Interviewer: The target is a nuclear transcription regulator from Lotharella: MKKINIIEKKFINKIIKIFTKRFKLILKNNEKFHYKIIFWKIHRLHWEKNRFISDLRYKQKIISNNSMLNLYCNNHIDKELFKLWKKKGYEIICSVIALGNTRSSSSKNTSNCRIPLLLRINKIKVEPDPVIGCISCVSGDSMNGKPLWWNSELASF

The starting design is a 65-residue minibinder: MIEELLSKENIINAIFNILLKAIREAAKEYSKAYGSDDDRKKAKEKIEEIFKIILEAAAEIAKRL

Computed backbone of the complex, before any changes:
Amino acid sequence: MKKINIIEKKFINKIIKIFTKRFKLILKNNEKFHYKIIFWKIHRLHWEKNRFISDLRYKQKIISNNSMLNLYCNNHIDKELFKLWKKKGYEIICSVIALGNTRSSSSKNTSNCRIPLLLRINKIKVEPDPVIGCISCVSGDSMNGKPLWWNSELASF
Amino acid sequence: MIEELLSKENIINAIFNILLKAIREAAKEYSKAYGSDDDRKKAKEKIEEIFKIILEAAAEIAKRL
Repeated sequence: MKKINIIEKKFINKIIKIFTKRFKLILKNNEKFHYKIIFWKIHRLHWEKNRFISDLRYKQKIISNNSMLNLYCNNHIDKELFKLWKKKGYEIICSVIALGNTRSSSSKNTSNCRIPLLLRINKIKVEPDPVIGCISCVSGDSMNGKPLWWNSELASF
Repeated sequence: MIEELLSKENIINAIFNILLKAIREAAKEYSKAYGSDDDRKKAKEKIEEIFKIILEAAAEIAKRL
């Protein structure tokens, strides 16, 4: 087993602790929210953690491949989500389960969040996915490289 | 100790992954065709009850870490 740089390991642990603190807060406050909101908070946190780590490795290039391997081995990152982000049209996809092929039924089980907002004419309400909480993760609908979540600033506050 | 801290974070992460998996399995049940609206409602209530139990257990374990 190759040794991981101690300074890099401490840095990564700091990052993991930040997302752990956010998860603990969701758990601490779980009774304040309908369980559906808990679903949505968990999916958004999952996406944000994976995206942050992905950017550290591939965009900023400040963590090593050995650190990525350790994160994979400890189930801190979702390899399937990273694979989807590399595919054209899926660069910011909110979750692996947004695709119909992961739901074991026909393509009509693909989340509406995969339909461009321009194509959601009056017949398709613009609502968050019931499980994921994503309004849109189509790359062309994003202003900031992130999915439009149920609680994005474009929604009423 | 550093090794001990990593173990705690890995345990909490395992709890997160279990909870995420439970949510995703619930999503599969929600998408299934059932014979009646009553059957669909009963399945939904059962899934919500099981999820609440898992969520409460996760919250208690996380408090101790």

How does it sit?

Designer: Every structure and binding outcome here is a computed prediction, not a measurement. The binder's first helix lays I12, I15, F16, L19, L20 and I23 across a largely hydrophobic surface around target F23, F39 and I42. Binder N10, N13, N17 and R24 add hydrogen bonds. The second helix covers target L27, Y35 and I38.

Interviewer: Each round swaps binder residues in the template, the best design so far. Any binding benefit from I2N+N13T+L19F?

Designer: None; it's a large predicted liability. Threonine loses binder N13's hydrogen bonds to target K49 and the backbone of N74 and N75. Phenylalanine adds contact with target F39, position 2 loses a marginal contact, and the pose shifts. The missing bonds may matter, but no swap is isolated.

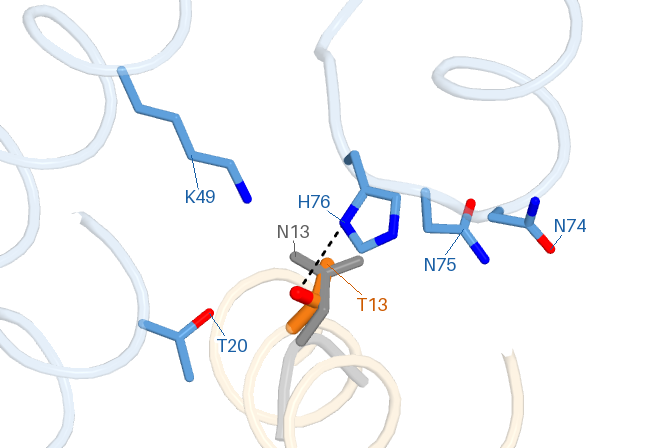
N13T, old side chain gray and new orange, with target T20, K49, N74, N75 and H76 in blue. In every panel, a dashed line is a polar contact in that particular model; the description keeps to bonds found in a majority of the models.

Interviewer: Is A62W bad news for binding?

Designer: Yes, the prediction is bad news. Alanine only grazes target K24 and L27, while tryptophan rests against both. However, binder E9 leaves target I16 and K17, and binder L55 leaves target I38, so accommodating this ring may cost contacts elsewhere.

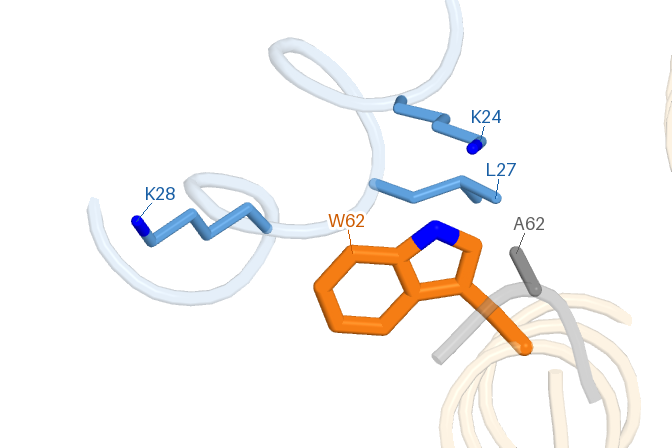
A62W beside target K24, L27 and K28.

Interviewer: State whether N13D+F16W is favourable or unfavourable for binding.

Designer: Strongly unfavourable, as modelled. Aspartate trades asparagine's hydrogen bonds for one to target T20. Tryptophan reaches target F19 and K49 but leaves I42, and the binder moves. Either the new charge or the larger ring could be displacing it.

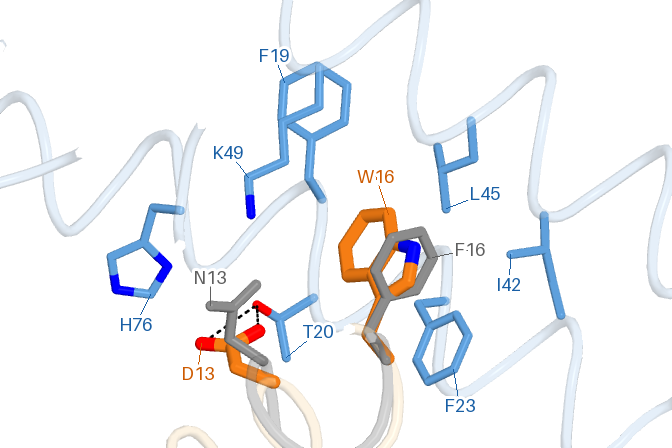
F16W and N13D among target F19, T20, F23, I42 and K49.

Interviewer: Is A33P tolerated without loss of affinity?

Designer: Yes, and predicted affinity even improves, so it joins the template. Neither residue at this loop position holds a target contact, but binder I23 now meets target H43, and binder Y30 meets target V131. Proline restricts the backbone, which may help position the first helix.

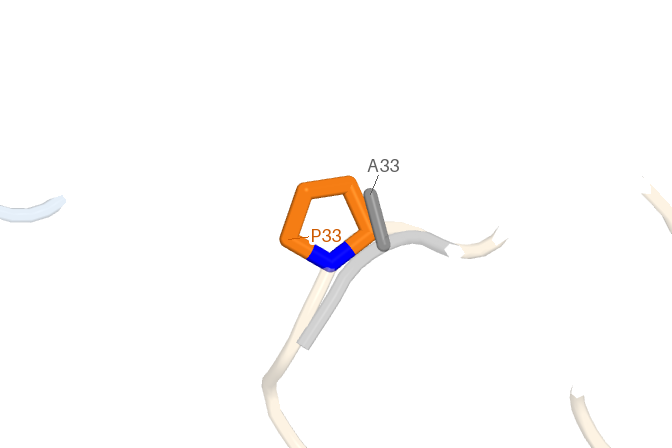
A33P, with no target residue close enough to draw.

Interviewer: True or false: relative to the template, S31R+K32Q+A62F would favour binding.

Designer: False; it's expected to disfavour binding greatly. Serine only brushes target N109, whereas arginine bonds to target I97's backbone and pairs with D129. Phenylalanine covers target K24, L27 and K28, and position 32 stays unengaged. Losses elsewhere include binder L20's contact with target I42, but they don't clearly explain so large a drop.

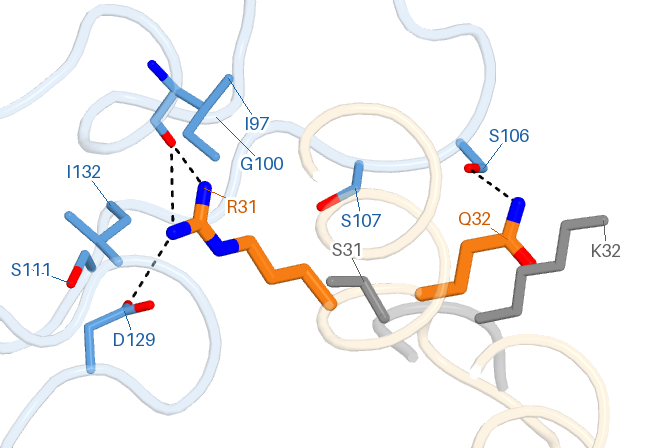
S31R and K32Q with target I97, S111 and D129.

Interviewer: Any binding benefit from R24L+E48D?

Designer: None; the pair is a major computed liability. Leucine still touches target I97 but cannot make arginine's hydrogen bond to S95. Aspartate keeps glutamate's bond to target Y35, while the first helix loses some central packing. I suspect the arginine's removal, though the swaps come together.

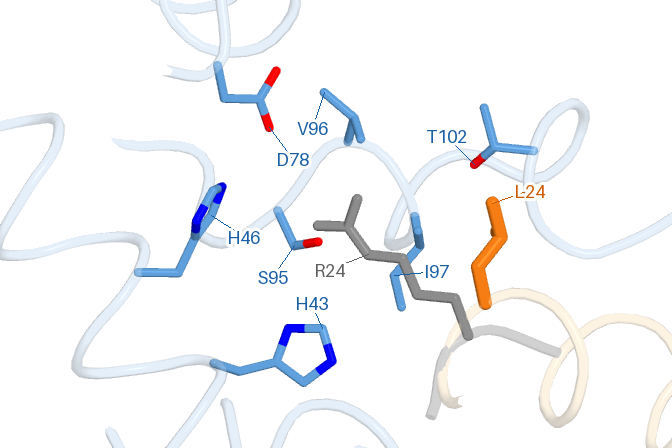
R24L near target D78, S95, V96 and I97.

Interviewer: Would N17L+K28S+Y30I be bad news for binding?

Designer: No, neither good nor bad in the prediction, and the template stays. Position 17 loses its bond to target N75's backbone, position 30 lets go of target Y35 and V131, and position 28 has no lasting contact either way. Those interactions seem dispensable in this combination.

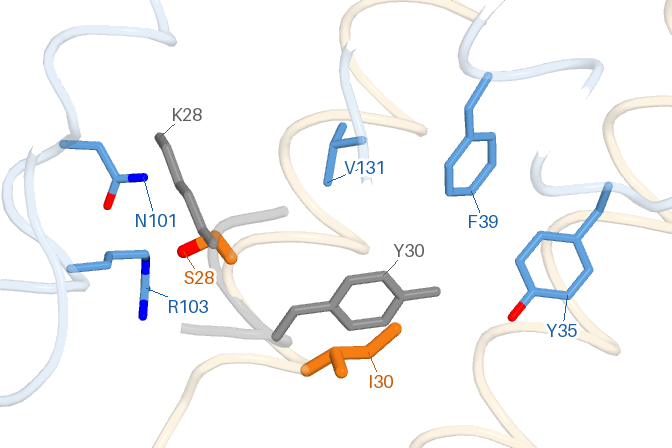
Y30I and K28S with target Y35, F39 and V131.

Interviewer: Is S31T+E48L+F51M favourable or unfavourable?

Designer: Unfavourable for predicted binding. Leucine gives up glutamate's hydrogen bond and packing with target Y35. Phenylalanine spans target Y35, I38 and F39, but methionine keeps only F39. Threonine, like serine, merely skims the target near N109. A looser hold around target Y35 could be responsible, although other binder residues move in.

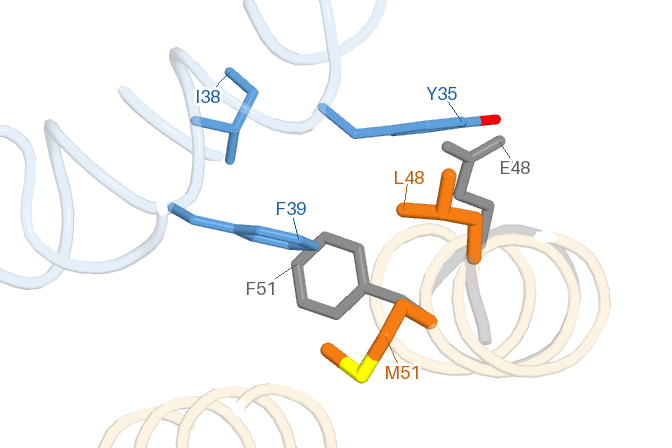
F51M and E48L beside target Y35, I38 and F39.

Interviewer: Is E9Y+E48D tolerated without loss of affinity?

Designer: No, modelled affinity is lost. Tyrosine meets the same target residues as glutamate, I16, K17 and T20, and aspartate retains the bond to target Y35. Binder Y30 and F51 lose target V131 and I38, respectively. The swapped residues' own contacts don't explain the decline.

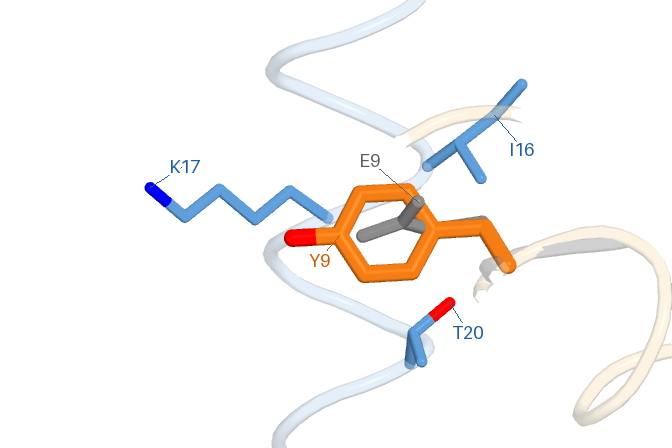
E9Y beside target I16, K17 and T20.

Interviewer: True or false: L20I+S31R would favour binding.

Designer: False; computed binding is about the same, so neither is kept. Isoleucine holds target I42 and H46 but drops H43. Arginine replaces serine's faint contact with bonds to the target backbone at I97 and N109. Binder R24 loses its bond to target S95, so gains and losses may cancel.

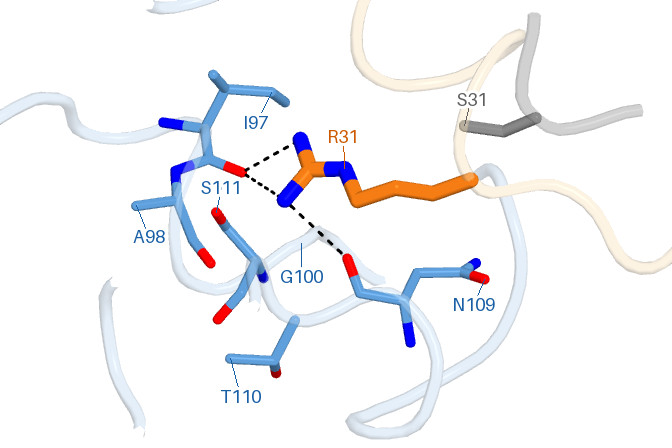
S31R among target I97, N109 and S111.

Interviewer: Any binding benefit from I15R+F16D+L55M?

Designer: None; it's a severe predicted liability, and the binder can't be placed reliably. In the template, binder I15 and F16 both lie against target F23, and binder L55 against target N30 and I38. Burying charges on a hydrophobic surface is costly, which plausibly explains this, but there are no dependable new contacts to inspect.

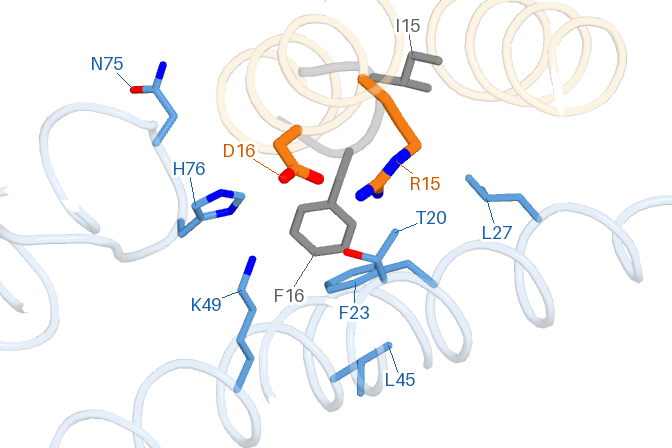
F16D and I15R with target F23, L27, L45 and K49.

Interviewer: Is L20I+F51M bad news for binding?

Designer: No, it's predicted good news, and both enter the template. Isoleucine again drops target H43, and methionine drops target I38. In exchange, binder L19 reaches target F39, and binder A27 and K28 reach target I97. The reshaped hydrophobic side chains may let the helices settle better, though neither earns the credit alone.

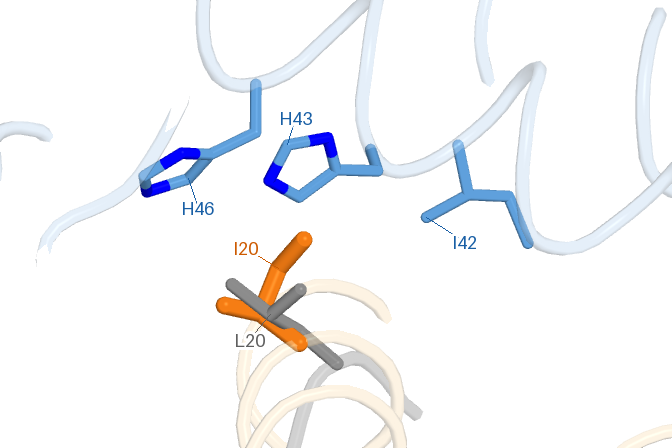
L20I beside target I42, H43 and H46.

Interviewer: State whether E48I+A58Y is favourable or unfavourable.

Designer: Unfavourable for computed binding. Isoleucine touches target Y35 as glutamate does, and tyrosine, despite its size, only grazes target L27, like alanine. Binder M51 loses target Y35, and binder L19 loses target F39. Position 48 may prefer a polar side chain, though that isn't isolated.

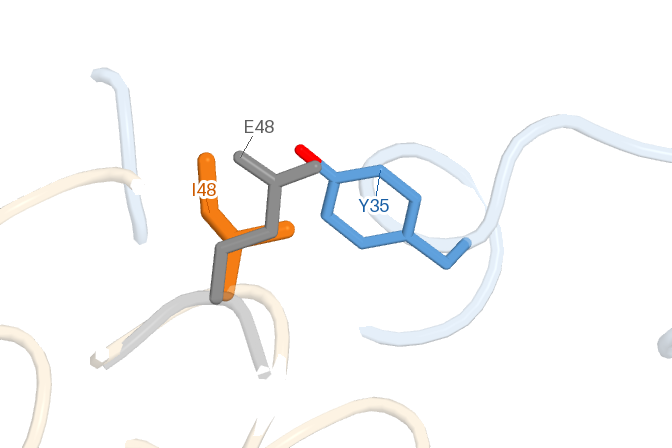
E48I beside target Y35.

Interviewer: Is F16L+L55V tolerated without loss of affinity?

Designer: No, predicted affinity falls sharply. Phenylalanine spans target F23, I42, L45 and H46, while leucine reaches only F23. At position 55, valine leaves target Y35, I38 and F39 for N30. Both replacements are hydrophobic but smaller, suggesting that these sites also need filling.

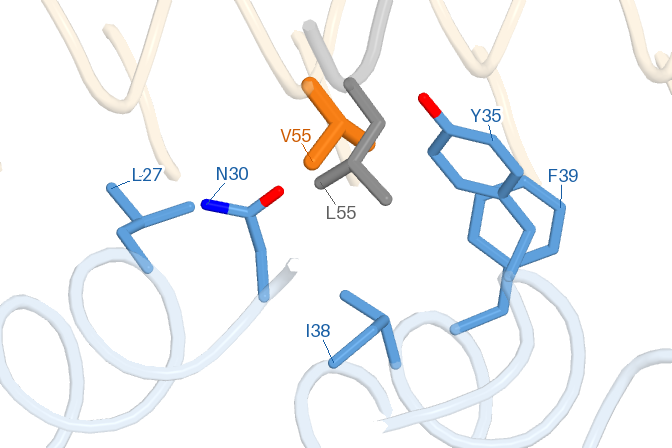
L55V with target N30, Y35, I38 and F39.

Interviewer: True or false: S31R alone would favour binding.

Designer: False; modelled binding is essentially unaffected, and serine stays. In this template, serine already bonds to target N109's backbone. Arginine bonds to target I97's backbone instead and forms a salt bridge with D129. The cost of ordering and desolvating a long, charged side chain may offset that.

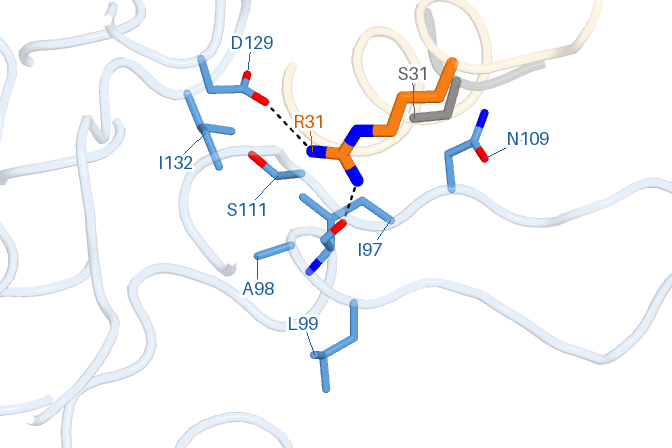
S31R with target I97, N109, S111 and D129.

Interviewer: Any binding benefit from I23T+A26L+Y30N?

Designer: None; it's an expected liability. Threonine gains a hydrogen bond to target H43 and contact with V131, but leaves I42. Positions 26 and 30 both lose target V131, and position 30 also loses target P130. The new bond apparently doesn't repay the lost hydrophobic contact.

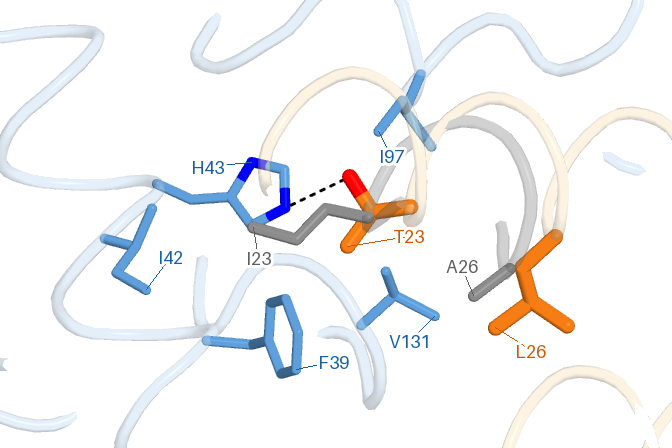
I23T and A26L near target F39, I42, H43 and V131.

Interviewer: Is I15V+A58E bad news for binding?

Designer: Yes, very bad news in the prediction, with no trustworthy placement of the binder. In the template, binder I15 rests on target F23, and binder A58 lies near target L27. Shortening one and charging the other could both disturb this hydrophobic patch.

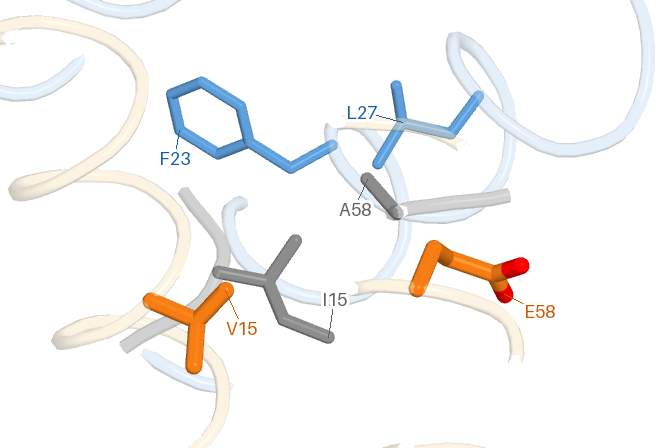
A58E and I15V with target F23 and L27.

Interviewer: Is I23T+R24L+L55M favourable or unfavourable?

Designer: Strongly unfavourable for predicted binding. Threonine again bonds to target H43 and leaves I42. Leucine loses the salt bridge that binder R24 now makes with target D78, along with contact with target V96. Methionine keeps target I38 and F39 but loses Y35. Any of these losses could contribute.

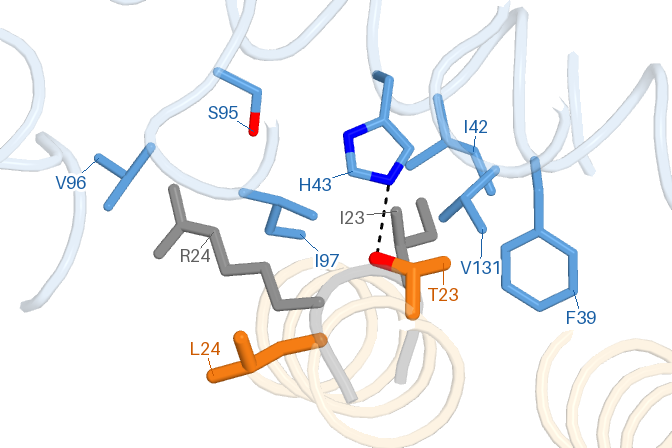
I23T and R24L among target I42, H43, V96 and I97.

Interviewer: Is S31R+E48D+A62F tolerated without loss of affinity?

Designer: Yes, and computed affinity even improves, so all are kept. Arginine retains serine's bond to target N109's backbone, adding one to I97's and a salt bridge with D129. Where glutamate only touches target Y35, aspartate bonds to it and pairs with K36. Phenylalanine extends alanine's slight contact across target K24, L27 and K28. Each also appears in a losing combination, so context seems to matter.

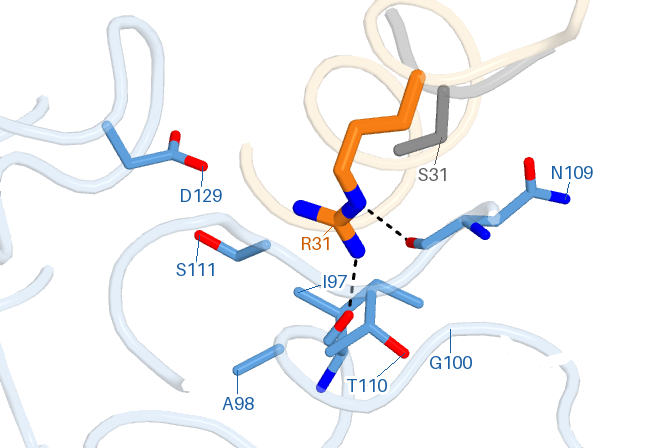
S31R beside target I97, N109, S111 and D129.

Interviewer: Which design is best overall?

Designer: The one carrying L20I+S31R+A33P+E48D+F51M+A62F. It has a confidently modelled interface and is predicted to bind far better than the start: MIEELLSKENIINAIFNILIKAIREAAKEYRKPYGSDDDRKKAKEKIDEIMKIILEAAAEIFKRL

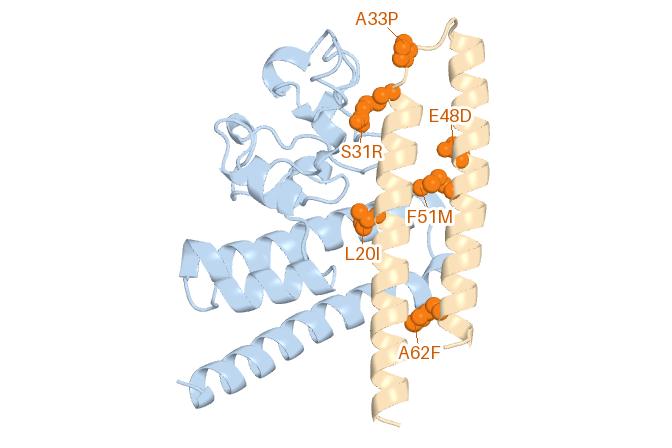
The final complex, target pale blue and binder pale orange, with side chains that differ from the start as orange spheres.

Interviewer: What does this target want from a binder?

Designer: The predictions favour a hydrophobic first helix, with binder F16 flanked by aliphatic I12, I15, L19, I20 and I23, covering target F23, F39, I42 and H46. Around it, they favour binder N13 bonding to the target backbone, binder R24 pairing with target D78, and proline in the binder's loop.

On the second helix, they favour binder M51 and L55 against target F39. An acidic residue at binder position 48, facing target Y35 and K36, does well together with binder R31 and F62.

They argue against charged or smaller residues at binder positions 15 and 16, replacing binder N13 or R24, hydrophobic residues at 48, and tryptophan at 62. Most of these warnings come from combined swaps, so judge each new contact by what the rest of the interface gives up for it.